# Editing a nanobody against a glycerol uptake antiterminator

A phenylalanine sits on a strand of the target, the glycerol uptake operon antiterminator regulatory protein from Bacillales, in a site that mixes hydrophobic and charged residues. All structures and outcomes here are computed rather than measured.

Target sequence: MPFNGQQMLPAIRSMKDFDKMLKYPFHYGVFLDLHVGMLKSVFDYARSKNREMFLHLDLIHGLSSDEHATEYICQTIRPYGIISTRGSVIKKARQLGVRAIMRTFVIDSSALERSIQLIHKTDPDYIEVLPGVVPKVIERIRMETGKPIIAGGLIDTTEEVDLAIKAGASAITSSSTALWEMYTPK

Starting nanobody: EVQVVESGGGLVQPGGSLRLSCAASGFSSSTIIIAMGWYRQAPGNQHERVAIILRGGITLYPDSVKGRFTISRDNAKNTGYLQMNSLKSEDTAVYYCATFALSSGGSPHEYWGQGTQVTVSS

Structure prediction before any mutation:
């Protein structure tokens, strides 16, 4: 069961938000929008609090998202896994034995078809689908790739979370503390 | 600076109609609005999504408004619309437009309007 059955993955954009996450028993979460200079201390701190965090590589201020940055991050920062839209980043993380989430934006049917082909080519561990509010797209990607799905973006209500899970999502990403409260692991 | 502004709210009798508009501006030319949605909130309630439309034209509605509400968008103008027909007292709420936008080099962002009041009263 992905994430040890944890269905809500807090999306964390600051250390203030990480401190909020620490008030809950979430073991897994996602860091994004951090500055490259703070990564070492942030991840060391998160591990000291028994939290396993993914790092969104494309959204690091001061760092290009490429396979060289991927190697550096995987070897020195050692996140629980990485998230990227870029096939070269996903392939490199997989080569290094690091968990990889491919982020996929649902724009139109052409874009979706290209994303499915890229997933087959790069073999990520998980797919993040954005926006996470279209159950039919979640179901299609799960069926056509066989990969566990994480749904994010525009998910604001418990009904939306439940529909995404019913469609086959294993987890939801969100920065909403109201949703964190409702989906706190037991 | 990105702005999302709703208009078209007001007072209407049960059975009446309103059309809401959502004007999204301030985006760079490389930004794609992937989705536009309408949410509503009555006092004491959580947000409820009442419509969403993807750039490719896929629409979704909850059963509470299906058949009565229609969302559309004009991609050239970055404007969305919600046509609300056969309005009921339970449709009374503040209606918010939300956009899910992606810039070519940045993270996706959600942008929300300030809301427009819809009141359905006999």
């Amino acid at each position: 069961m992905p994430f040890n059955g944890q269905q809500m993955l807090p999306a964390i954009r600051s250390m203030k938000d990480f401190d909020k996450m620490l008030k809950y028993p979430f073991h897994y979460g996602v860091f994004l929008d951090l500055h490259v200079g703070m990564l070492k201390s942030v991840f060391d701190y998160a591990r000291s609090k028994n939290r396993e965090m993914f790092l969104h590589l494309d959204l690091i201020h001061g760092l290009s998202s490429d396979e060289h940055a991927t190697e550096y991050i995987c070897q020195t920062i050692r996140p629980y896994g990485i998230i990227s839209t870029r096939g070269s980043v996903i392939k490199k993380a997989r080569q290094l034995g690091v968990r990889a989430i491919m982020r996929t934006f649902v724009i139109d049917s052409s874009a979706l078809e290209r994303s499915i082909q890229l997933i087959h080519k790069t073999d990520p561990d998980y797919i993040e689908v954005l926006p996470g509010v279209v159950p039919k797209v979640i179901e299609r990607i799960r069926m056509e790739t066989g990969k566990p799905i994480i749904a994010g973006g525009l998910i604001d209500t418990t009904e939306e979370v439940d529909l995404a899970i019913k469609a086959g999502a294993s987890a939801i990403t969100s920065s909403s503390t109201a949703l964190w409260e409702m989906y706190t692991p037991k | 600076e990105v702005q999302v502004v709703e208009s078209g709210g007001g007072l209407v009798q049960p059975g009446g109609s309103l059309r809401l508009s959502c004007a999204a501006s301030g985006f760079s030319s490389s930004t794609i609005i992937i989705a536009m949605g309408w949410y509503r909130q009555a006092p004491g309630n959580q947000h409820e999504r009442v419509a969403i439309i993807l750039r490719g034209g896929i629409t979704l509605y909850p059963d509470s408004v299906k058949g009565r509400f229609t969302i559309s968008r004009d991609n050239a103008k970055n404007t969305g619309y919600l046509q609300m027909n056969s309005l009921k007292s339970e449709d009374t709420a503040v209606y918010y437009c939300a956009t899910f936008a992606l810039s070519s080099g940045g993270s996706p962002h959600e942008y929300w309007g300030q809301g427009t009041q819809v009141t359905v009263s006999s």

Numbering runs sequentially along each chain, without an antibody scheme. The nanobody meets the target through its framework and its binding loops, CDR1, CDR2 and CDR3.

## S107Y

The binder's Ser107, in CDR3, grazes target Arg13, Asp33 and Leu59. What does tyrosine do here?

The modelled interaction gets weaker, and the starting design stays. The variant cannot be placed reliably, so contacts offer no explanation.

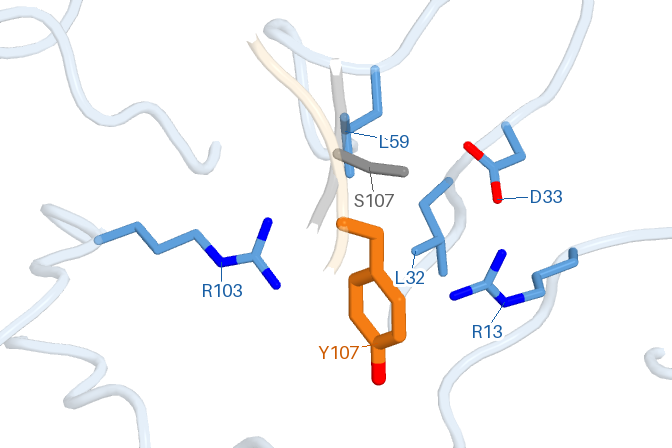
S107Y near target Arg13, Asp33 and Leu59, with the old side chain gray, the new one orange and target residues blue. Each close-up shows one of several predicted models, with close polar atoms joined by dashes; the discussion ignores those that don't recur across predictions.

## I34T/L102F

CDR1's Ile34 lies against target Phe105 and Ile107, and CDR3's Leu102 also meets Phe105. How do threonine and phenylalanine compare?

The pair ranks worse and is dropped. Phe102 keeps its partner, but Thr34 only skims the target. Trading hydrophobic surface for a hydroxyl may be the cost, though neither edit is isolated.

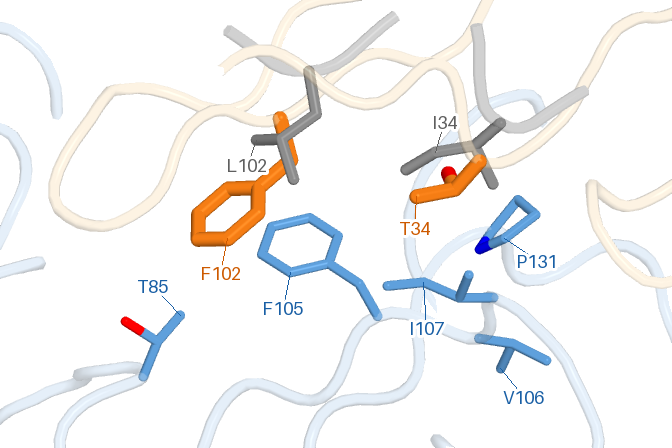
I34T/L102F beside target Phe105, Ile107 and Pro131.

## I52Y/F100I

CDR2's Ile52 contacts target Val133, while CDR3's Phe100 covers target Leu130, Pro131, Gly153 and Leu154. What if the first gains a ring and the second loses one?

The result is a poorer predicted binder and is discarded. With no dependable pose, the cause remains open.

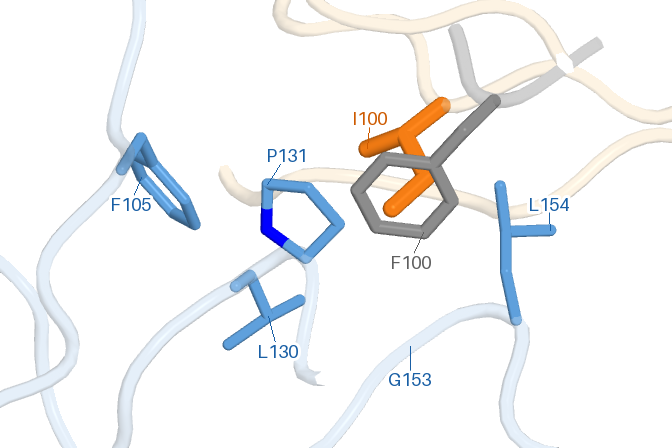
F100I among target Leu130, Pro131 and Leu154.

## F100H/G105R

The binder's Phe100 covers that same hydrophobic patch, while CDR3's Gly105 has no lasting contact. What follows from histidine and arginine?

The modelled interaction gets stronger, making this the best design so far. His100 rests against target Leu154, and Arg105 hydrogen-bonds to the backbone of target Asp58, Ile60 and Leu63. The pose shifts: framework Arg49 replaces Tyr39 in bonding to the target's Leu154 backbone, binder Ile58 reaches target Val134, and binder Ile34 loses its packing. Arginine's reach and multiple donors plausibly suit a loop's carbonyls, although the edits share the credit.

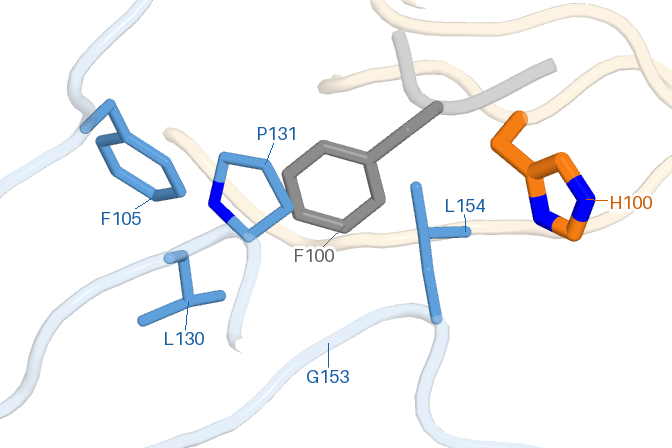
F100H among target Leu130, Pro131 and Leu154.

## A35M/G106Q

CDR1's Ala35 brushes target Leu154, and the backbone of CDR3's Gly106 hydrogen-bonds to target Arg103. How do longer side chains fare?

They rank far worse and are dropped. No reliable pose emerges; crowding or the loss of glycine's flexibility could be responsible.

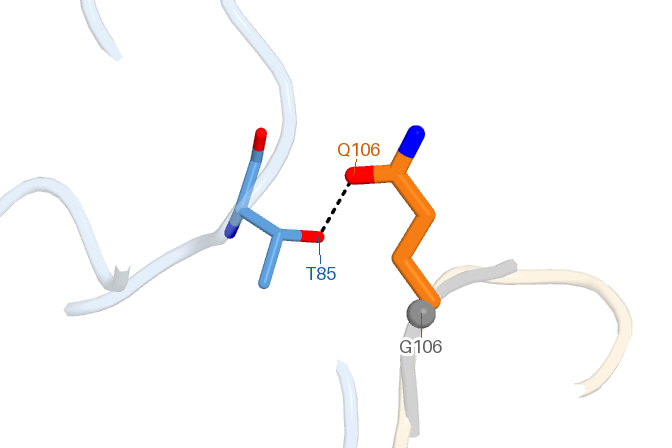
G106Q near target Thr85, with the old binder laid onto the new pose.

## R55Y/R105V

CDR2's Arg55 leans on target Ile107, and binder Arg105 bonds to the target's loop backbone. What happens with tyrosine and valine?

The modelled interaction gets much weaker, so both arginines stay. Tyr55 still meets Ile107, but Val105 only grazes target Asp58 and Arg86, and neighboring Gly106 and Ser107 in the binder lose hydrogen bonds. Valine's short, donor-free side chain probably leaves CDR3 unanchored.

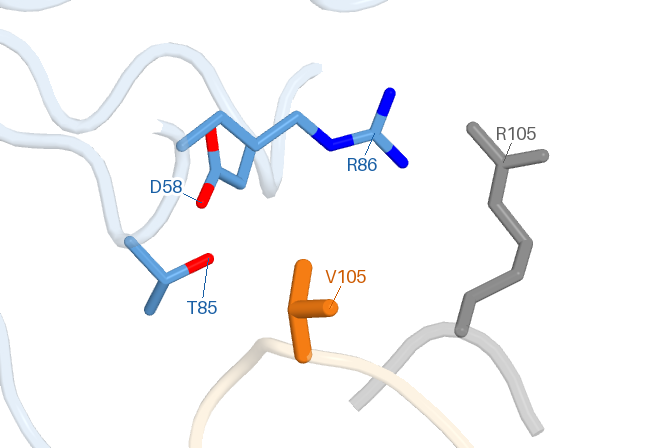
R105V near target Asp58 and Arg86, with the old binder laid onto the new pose.

## L54H/S107Y

CDR2's Leu54 now touches target Pro131, while binder Ser107 hydrogen-bonds to target Asp33 and contacts Leu59. What do histidine and tyrosine bring?

This poorer predicted binder is set aside. Tyr107 keeps serine's partners, and His54 meets target Val133 and Leu154 and bonds to Glu160. However, the pose shifts and binder Arg49, Ile58 and Leu60 lose contacts, which may outweigh the gains.

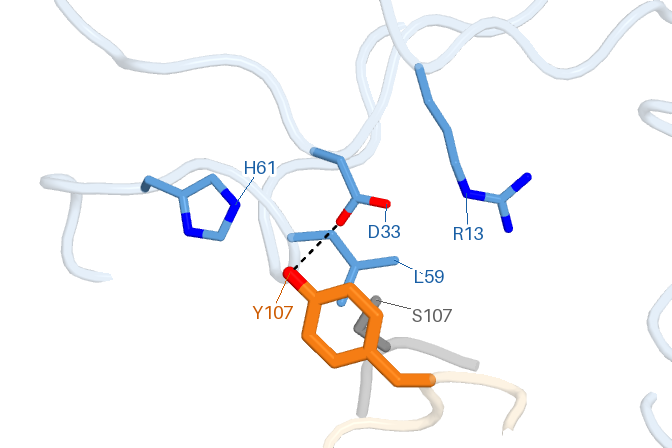
S107Y beside target Asp33 and Leu59.

## R55G/R105G

Binder Arg55 contacts target Ile107, and binder Arg105 holds the loop around target Ile60. What if both become glycine?

The design ranks far worse and is dropped. Its pose is uncertain, but glycine cannot supply either side chain's contacts, a likely reason.

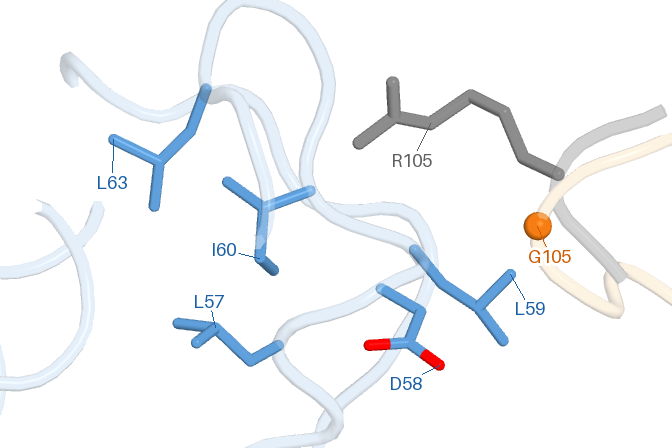
R105G beside target Asp58, Ile60 and Leu63.

## R55D

What if binder Arg55 alone, lying against target Ile107, becomes aspartate?

The modelled interaction gets weaker, and arginine stays. Asp55 still meets Ile107, so contacts do not explain the loss; reversed charge or shorter reach might.

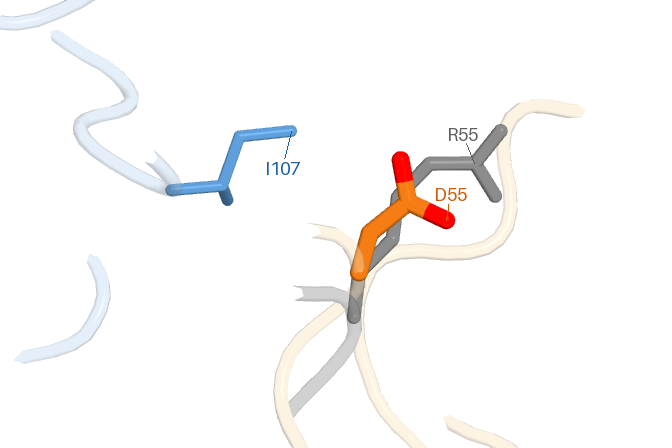
R55D against target Ile107.

## P108L

The backbone of CDR3's Pro108 hydrogen-bonds to target Arg13. How does leucine compare?

It gives a better predicted binder and is carried forward. Leu108 only skims target Arg13, Gly153 and Leu154, and binder Ile52 loses contact with Leu154. The contacts leave the gain unexplained, though removing proline's ring may relax the loop.

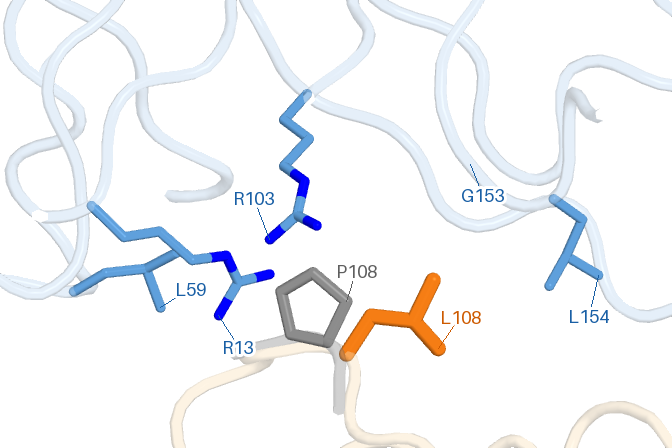
P108L near target Arg13, Gly153 and Leu154.

## G56D/S107A

CDR2's Gly56 grazes target Ile107, while binder Ser107 bonds to target Asp33 and touches Leu59. What comes of adding an acid and removing a hydroxyl?

The pair ranks better and joins the best design so far. Asp56 and Ala107 make only glancing contacts, and the Asp33 bond is gone. That bond appears dispensable, but the source of the gain is unclear.

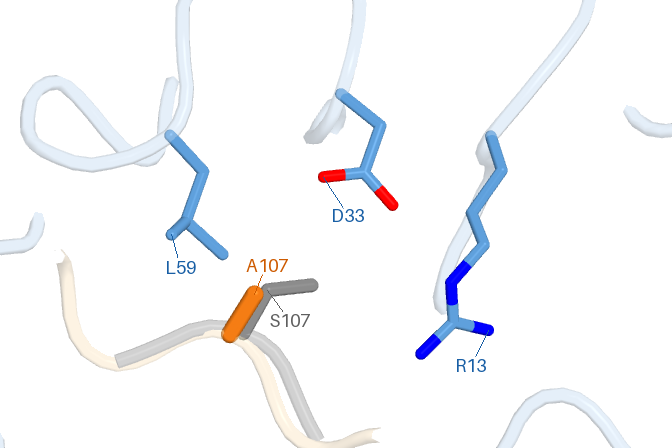
S107A near target Arg13, Asp33 and Leu59.

## L60Y/L102M

CDR2's Leu60 rests on target Val133, and binder Leu102 on target Phe105. How do tyrosine and methionine perform?

They make a far poorer predicted binder, so both leucines remain. Met102 keeps its partner, but Tyr60 meets target Pro135 instead, and binder Ile58 loses target Val134. The ring may be too bulky for CDR2's fit against this hydrophobic loop.

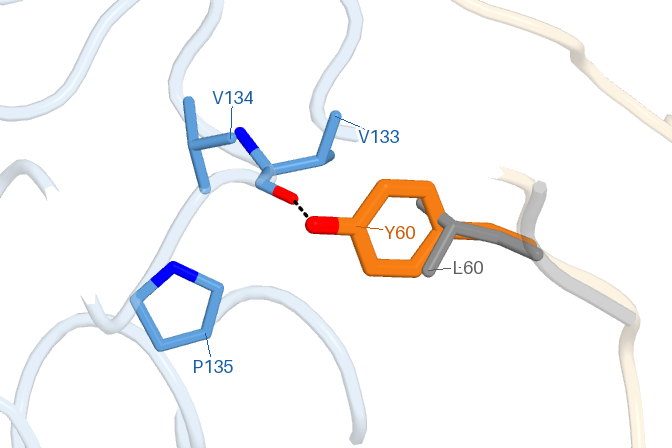
L60Y beside target Val133, Val134 and Pro135.

## D56N

Binder Asp56 lightly brushes target Ile107. Does neutral asparagine change anything?

The ranking is about the same, and aspartate stays. Asn56 makes the same faint contact, suggesting that the charge matters little.

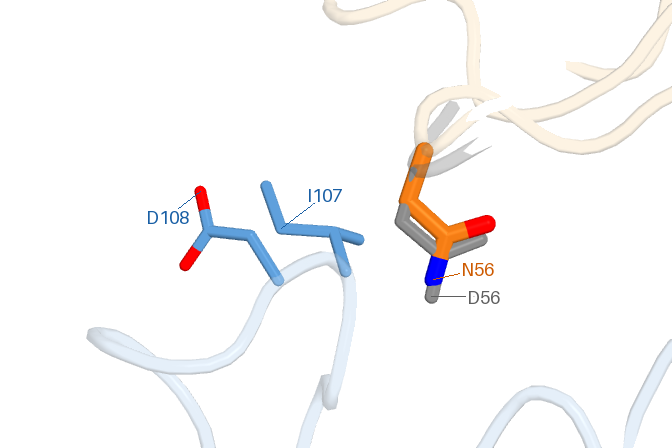
D56N near target Ile107 and Asp108.

## D56E/L60S

Binder Asp56 skims target Ile107, and binder Leu60 contacts target Val133. What if the acid lengthens and the leucine becomes serine?

The modelled interaction gets weaker, and neither edit is kept. Glu56 reaches target Asp108 and bonds to the Ser109 backbone, and binder Arg49 gains a salt bridge with target Asp156. Ser60, however, has no lasting contact, and the lost hydrophobic packing may outweigh these additions.

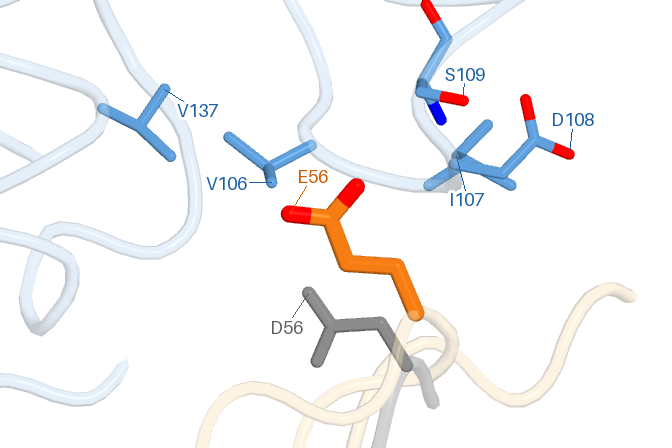
D56E near target Ile107, Asp108 and Ser109.

## H109N

CDR3's His109 has no consistent partner on the target. What does asparagine do?

Predicted binding is essentially unchanged, and histidine stays. Asn109 also finds no partner, which probably explains the indifference.

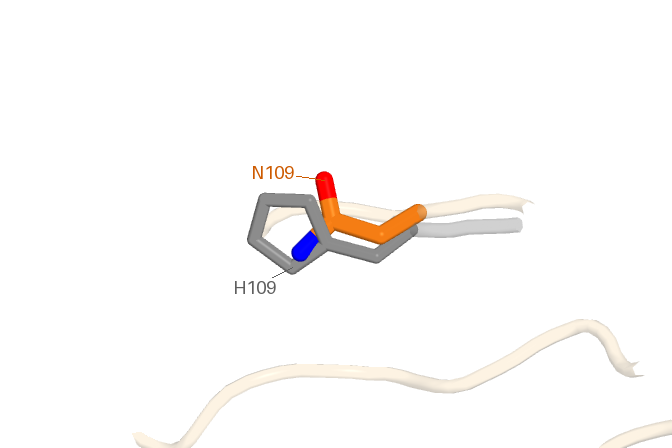
H109N, with no target residue close enough to draw.

## L60W/R105I

Binder Leu60 meets target Val133, and binder Arg105 now bonds to the backbone of target Asp58 and Ile60. How do tryptophan and isoleucine fare?

They rank far worse and are discarded. In a shifted pose, Trp60 lies against target Pro135 and Leu163, binder Ile58 loses target Val134, and Ile105 lacks arginine's bonds. Both changes echo earlier losses, so either could be responsible.

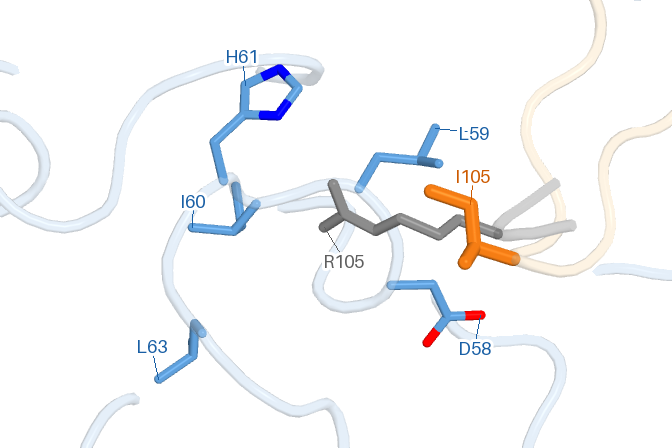
R105I beside target Asp58, Leu59 and Ile60.

## G56D/F100H/G105R/S107A/P108L

These edits together give the best design overall, which ranks far better than the start and has a confidently predicted interface.

Final sequence: EVQVVESGGGLVQPGGSLRLSCAASGFSSSTIIIAMGWYRQAPGNQHERVAIILRDGITLYPDSVKGRFTISRDNAKNTGYLQMNSLKSEDTAVYYCATHALSSRGALHEYWGQGTQVTVSS

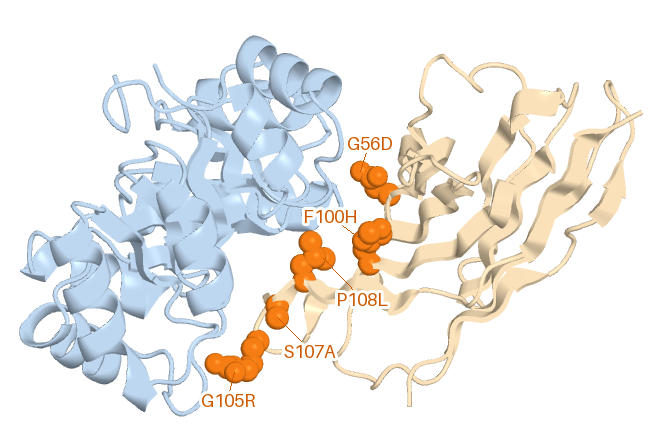
The final complex, with the target pale blue, the binder pale orange and side chains that differ from the start as orange spheres.

The predictions favor a long hydrogen-bond donor at binder position 105, where arginine reaches the backbone of target Asp58 and Ile60. Every replacement ranks far worse, though each comes with another edit. Elsewhere in CDR3, His100 meets target Leu154, Leu102 covers target Phe105, and Gly106 bonds through its backbone to target Arg103. Leucine is favored over proline at binder position 108.

The favored design also sets medium-sized aliphatic side chains, Ile58 and Leu60, against target Val134 and Val133. Binder Ile34 and Arg55 contact target Ile107, while framework Arg49 bonds to the target's Leu154 backbone and forms a salt bridge with its Glu160.

On the binder, the predictions argue against aspartate at 55 and tyrosine at 107. Less certainly, because the evidence comes from paired edits, they discourage aromatic rings or serine at 60, threonine at 34, and added bulk at 35 and 106.